# Shaping a minibinder for a bacterial putative flavin-nucleotide-binding protein

The target is a putative flavin-nucleotide-binding protein from bacteria, possibly a single domain of it.

Target sequence: MRRADREITSFNEIITVMKACEVCHVAFLDEEYPYVVPMNFGMHVEGSDVILYFHGSNVGKKHDLIKKNNKVAFVMECTHGIVIGKQVGACECTMEFESIMGTGVIDYLGDDQKVEALYTLLKHYNVCEDPNYHFQEKVVPNTSLLRLKVTHLTGKKRNVAQQRV

Starting minibinder, 81 residues: GFEDLLDEMAWLLLMLPDPDDTENEELYERIKEKLQELFEKFRRRYPRIRDNPRLIRRFRRIRRFFRNIVRIRRRFRRQRQ

The target's site combines a hydrophobic patch (L118, L121, L122, Y125, V127 and F135), a second nonpolar surface (V23, Y35, V37 and P38), and a more polar stretch from H55 to the positively charged K61 and K62. The starting binder meets the patch with helices 1 and 3, the second surface with the far end of helix 3, and the polar stretch with an acidic loop.

All structures and binding outcomes here are computed, with no experimental support. Each trial mutates the best design so far, called the baseline. Mutations always refer to the binder.

## Trial 1: F76W

Introducing F76W into helix 3 raises the binder's predicted affinity. Phenylalanine rests against target Y35, V37 and P38, while tryptophan keeps only Y35 and P38. A broader ring may cover the tyrosine and proline better, but the contacts alone do not explain the gain. F76W enters the baseline.

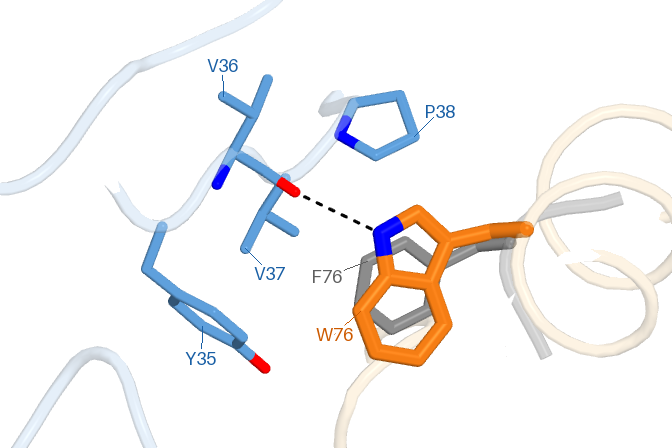
F76W beside target Y35, V37 and P38, with the old side chain gray, the new one orange and target residues blue. Throughout, dashed lines are the polar contacts of just the one model drawn; some don't hold up in repeat predictions, and the text doesn't count them.

## Trial 2: A10F/I62Y/I69Q/W76L

Think of A10F/I62Y/I69Q/W76L as a large downgrade to predicted binding. In the baseline, A10 on helix 1 and I62 on helix 3 both meet target V127, I69 grazes target N40, and W76 covers target Y35 and P38. The variant cannot be placed confidently on the target. Two new aromatic rings might crowd V127, but no single mutation can be blamed. The baseline stands.

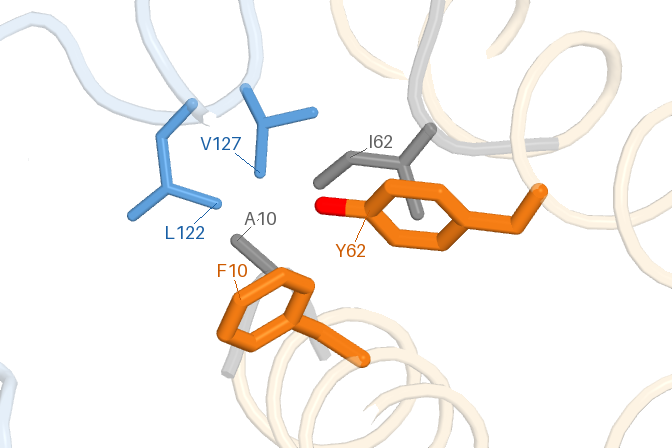
A10F and I62Y with target L122 and V127.

## Trial 3: R61S

Predicted engagement of the target intensifies with R61S. On helix 3, the arginine lies against target N126, hydrogen-bonds to its backbone and forms a salt bridge with target E129. Serine simply rests against N126, so the contacts offer no direct explanation. Perhaps those polar bonds do not repay the cost of immobilizing a long, flexible side chain. R61S joins F76W in the baseline.

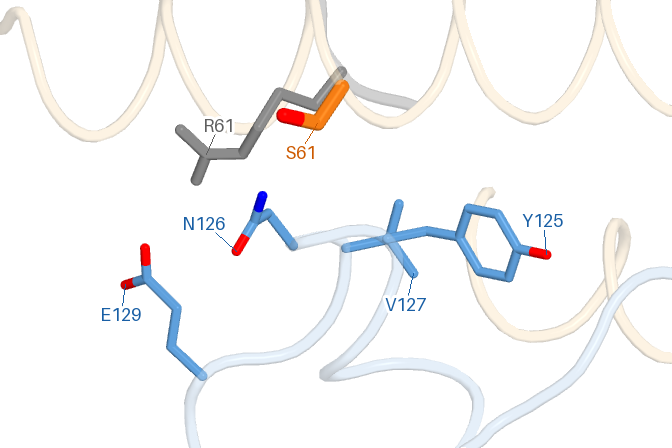
R61S with target Y125, N126, V127 and E129.

## Trial 4: D7F

If the binder undergoes D7F, its complex is expected to form far less readily. Aspartate on helix 1 touches target Y133, and phenylalanine reaches F135 as well. Elsewhere, however, binder D20, R58 and F65 lose their packing against target K62, V127 and L121, respectively. Accommodating the ring may unsettle the wider interface, which is why an attractive local contact needs checking against the whole complex. D7F is dropped.

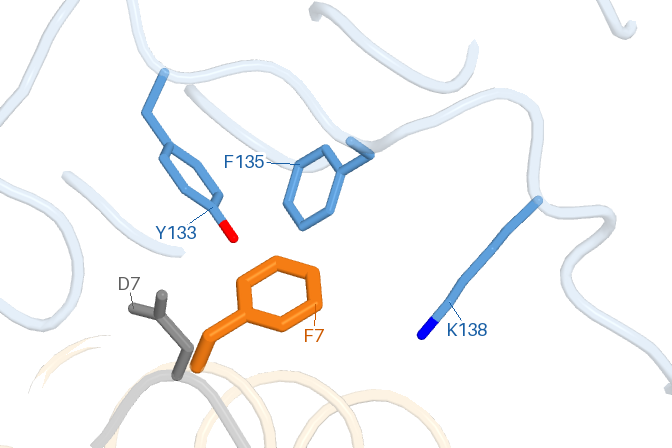
D7F with target Y133, F135 and K138.

## Trial 5: I69A

I69A is unfavorable for predicted binding. Both side chains only brush target N40 from helix 3, but with alanine, the neighboring binder residue N68 loses its hydrogen bond to N40. Isoleucine's nonpolar bulk may help position the helix despite making little direct contact. The baseline keeps I69.

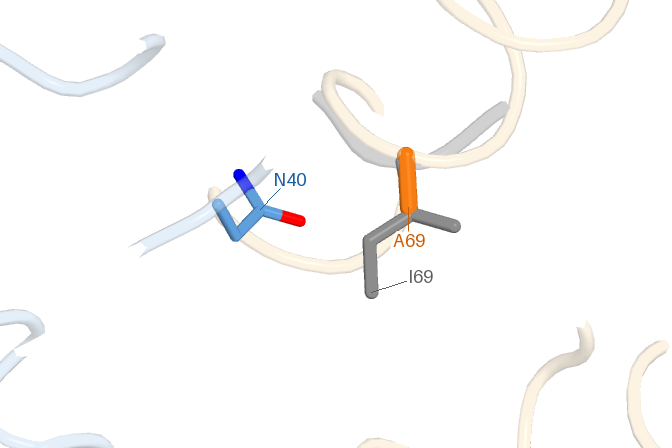
I69A beside target N40.

## Trial 6: L14H

Against the baseline, the L14H variant loses heavily on predicted affinity. Leucine on helix 1 nestles against target L118 and L122. Histidine keeps the backbone hydrogen bond to target H55 and still meets L118, but trades L122 for packing against H55. Binder D20 also stops packing against target K62. A flat, polar ring probably fits this leucine-lined surface less well than a branched hydrocarbon does. L14 stays.

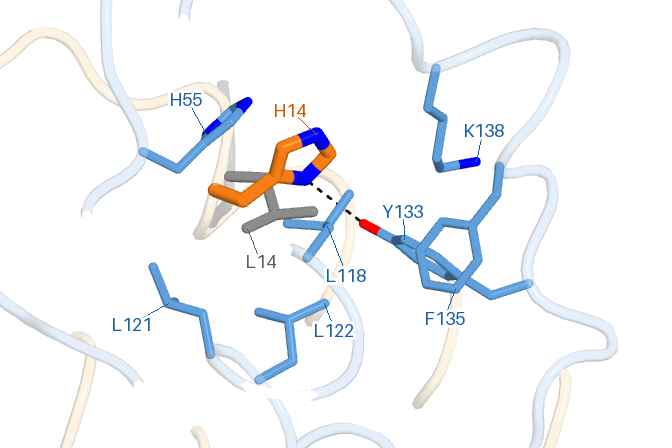
L14H among target H55, L118, L121 and L122.

## Trial 7: D21Y

Introducing D21Y into the acidic loop lowers predicted affinity. Aspartate hydrogen-bonds to target S57 and touches V59, whereas tyrosine lies against both without that bond. Binder D20 also loses its hydrogen bond to the backbone of target K61. New contacts appear, from binder W11 to target Y133 and binder P19 to target P38, but they seem not to compensate for the loop's lost polar bonds. The baseline is unchanged.

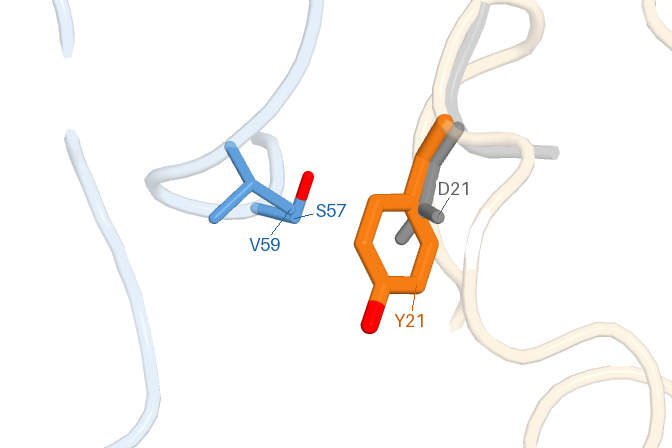
D21Y with target S57 and V59.

## Trial 8: D7E/L14V/R58F/F65W

Think of D7E/L14V/R58F/F65W as a steep downgrade to modelled binding. On helix 1, E7 adds a contact with target F135, while V14 reaches target L145 but gives up L122 and the backbone hydrogen bond to H55. On helix 3, F58 meets target P131 and Y133 where arginine bonded to the V127 backbone. Binder W65 also leaves V127, gaining target H55, L118 and L122.

The binder shifts on the target and loses, among other contacts, the salt bridge from its R54 to target E129. Losing several anchors together may explain the result, though their effects cannot be separated. None of these mutations is kept.

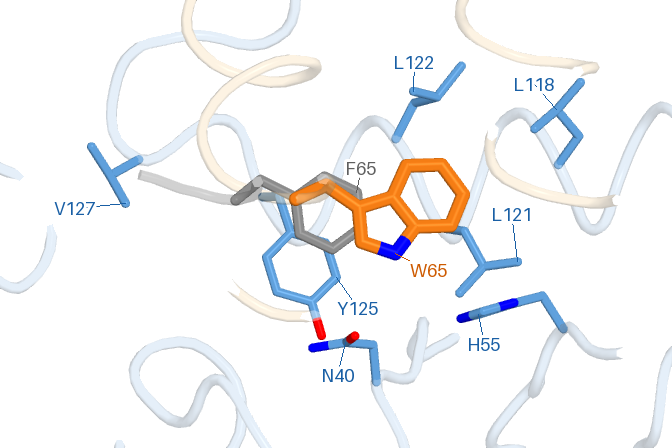
F65W with target N40, H55, L118, L121, L122, Y125 and V127.

## Trial 9: W11L/N24W/I72S/W76V

Predicted engagement by the W11L/N24W/I72S/W76V variant wanes sharply. In the baseline, W11 on helix 1 spreads over target F135 and K138 through V140, while N24 in the loop hardly reaches target V59. Binder I72 and W76 cover target V23, Y35 and P38, with W76 also bonding to the target's V36 backbone. No reliable bound arrangement emerges for the variant, plausibly because three hydrophobic side chains shrink at once. The baseline holds.

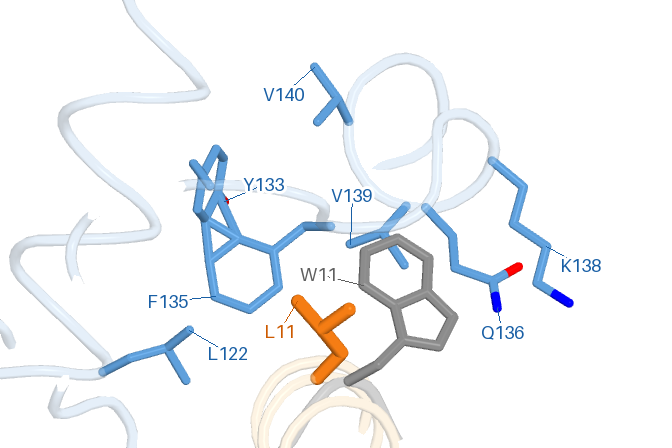
W11L with target F135, K138, V139 and V140.

## Trial 10: M15I/D20Y/F65M/I72L

With M15I/D20Y/F65M/I72L, the complex is predicted to form much less readily. In the baseline's loop, D20 forms a salt bridge with target K62 and hydrogen-bonds to target Y35 and the backbones of K61 and K62. A bulky, neutral tyrosine is unlikely to reproduce this carboxylate network.

The other mutations alter M15 against target V140, F65 in the hydrophobic patch, and I72 against target V23 and P38. The variant's placement is too uncertain to show which change matters most, and it is discarded.

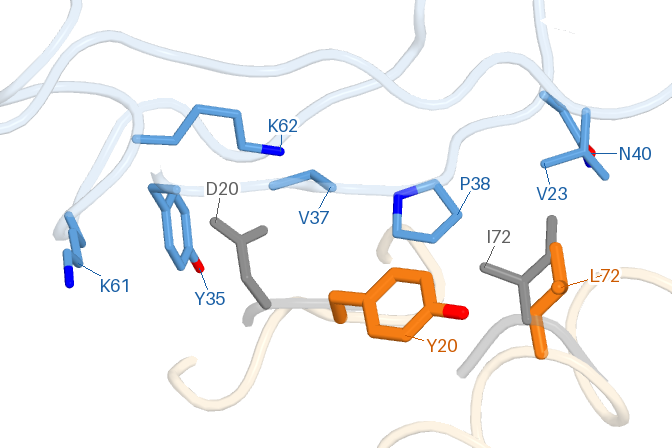
D20Y and I72L with target V23, Y35, P38, K61 and K62.

## Trial 11: R80L

R80L is roughly neutral for predicted binding. Arginine in the binder's tail only skims target Y35, and leucine finds no lasting contact, suggesting that this position contributes little. The baseline retains R80.

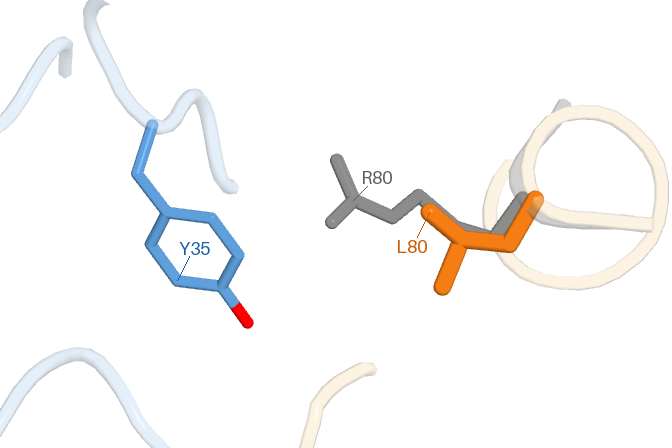
R80L with target Y35.

## Trial 12: P53R/S61R/N68S/I69Q

Against the baseline, the P53R/S61R/N68S/I69Q variant loses on predicted affinity. All four positions lie in helix 3. Position 53 has no stable target contact either way, R61 touches target N126 as serine did, S68 preserves the hydrogen bond to target N40, and Q69 adds one to target H55. These contacts do not account for the loss. Undoing R61S and replacing I69 are plausible causes given trials 3 and 5, but neither is isolated here. The baseline stays.

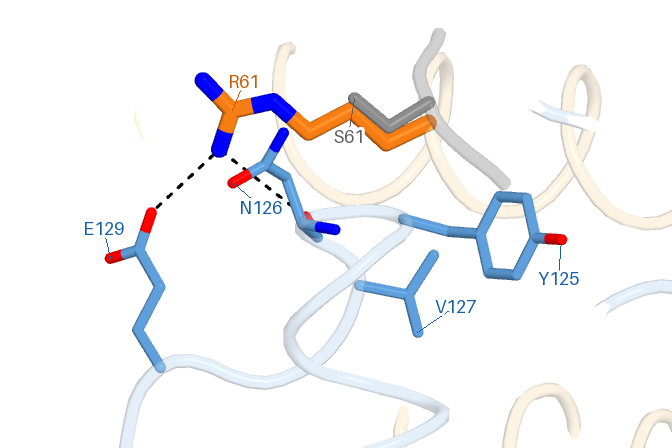
S61R with target Y125, N126, V127 and E129.

## Trial 13: W11D/L14F/D20Y/R58Q

Introducing W11D/L14F/D20Y/R58Q greatly lowers predicted affinity. The variant has no dependable bound structure, so any explanation rests on the old contacts. W11D puts a charge where tryptophan covered target F135 and V140, and L14F enlarges the side chain facing target L118 and L122. D20Y removes the charge paired with target K62, while R58Q shortens the residue bonded to the target's V127 backbone. Any of these could contribute, and none is carried forward.

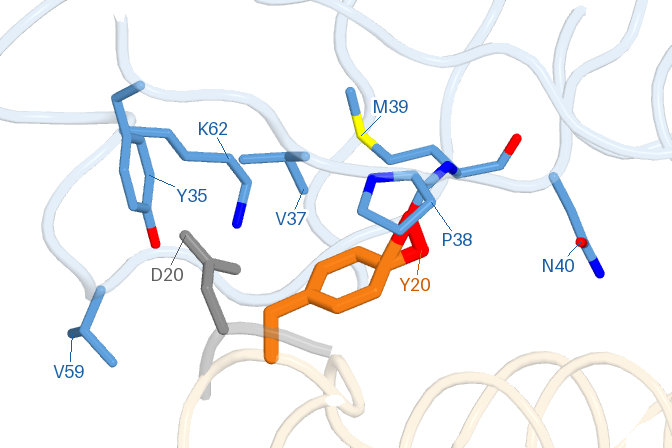
D20Y with target Y35, V37, V59 and K62.

## Trial 14: D4E/S61N/F65W/W76F

Think of D4E/S61N/F65W/W76F as an upgrade to predicted binding. Position 4 on helix 1 makes no steady contact before or after. On helix 3, N61 adds a hydrogen bond to the backbone of target N126. Binder W65 keeps target N40, Y125 and V127, exchanges L121 for L122, and hydrogen-bonds to N40, something phenylalanine's ring cannot do. Binder F76 gives up the bond to the target's V36 backbone but regains V37. Elsewhere, binder A10 and L14 gain packing against target V127 and L121, respectively.

Adding hydrogen bonds while preserving nonpolar packing may explain the gain, though no mutation can take sole credit. F65W also appears in trial 8, where it loses V127, so its fit seems to depend on its neighbors. All four mutations enter the baseline.

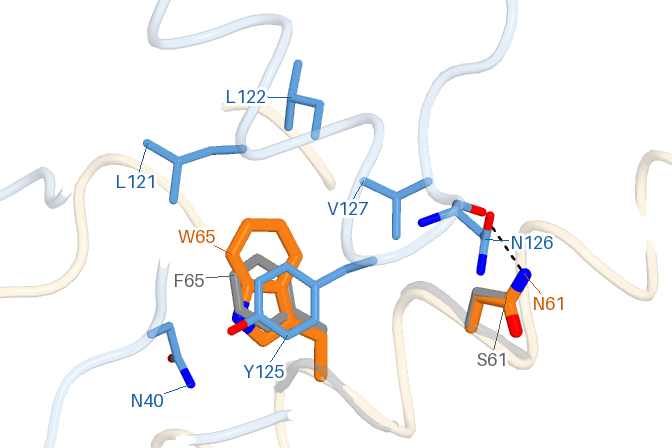
F65W and S61N with target N40, L122, Y125, N126 and V127.

## Trial 15: L14W/D18S/R58I/I69N

Modelled engagement by the L14W/D18S/R58I/I69N variant falls steeply. Binder W14 gains packing against target H55, A117 and L145 but loses L122. In the loop, S18 replaces a salt bridge to target K62 with a hydrogen bond. Binder I58 touches target V127 without bonding to its backbone, and N69 bonds to target N40 while binder N68 lets go of it. Binder D20 also loses its bond to target Y35. The extra packing apparently cannot offset the disturbed polar network, though the causes are entangled. The baseline is retained.

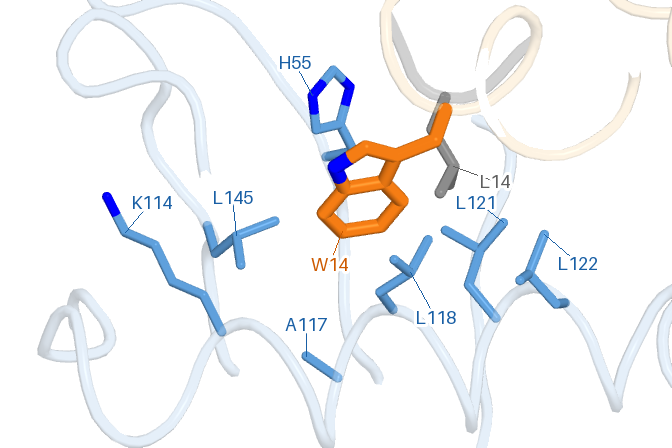
L14W with target H55, A117, L118, L121, L122 and L145.

## The best design

The best design comes from trial 14, and its predicted binding is far better than the starting binder's, with a confidently modelled interface. Its net mutations are D4E/R61N/F65W, since position 76 has returned to phenylalanine.

Final sequence: GFEELLDEMAWLLLMLPDPDDTENEELYERIKEKLQELFEKFRRRYPRIRDNPRLIRRFRNIRRWFRNIVRIRRRFRRQRQ

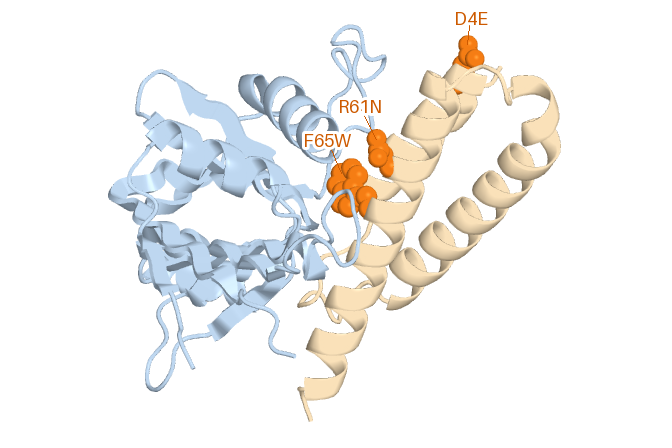
The final complex, with the target pale blue, the binder pale orange and side chains that differ from the start as orange spheres.

## What this target wants from a binder

At the hydrophobic patch, the predictions favor leucine at binder position 14, facing target L118, L121 and L122. Every variant replacing it fares far worse, although only histidine is tested alone. The best designs also keep W11 against target F135 and V140, and R58 bonded to the target's V127 backbone.

In the binder's loop, they favor short acidic side chains: D18 and D20 for target K62, and D21 for target S57. Only D21 is tested alone, but D20 loses contacts in several poorer variants.

Along helix 3, they favor a short polar residue at 61 and an aromatic at 65, with asparagine and tryptophan in the best combination. They also favor a hydrogen bond from position 68 to target N40, isoleucine at 69, and I72 with an aromatic at 76 over the surface around target P38. Binder position 80 appears to matter little.

The predictions argue against an aromatic ring at binder position 7 or 21, a polar ring at 14, trimming I69, and replacing several anchors at once. New contacts seem most useful when they leave the existing anchors in place.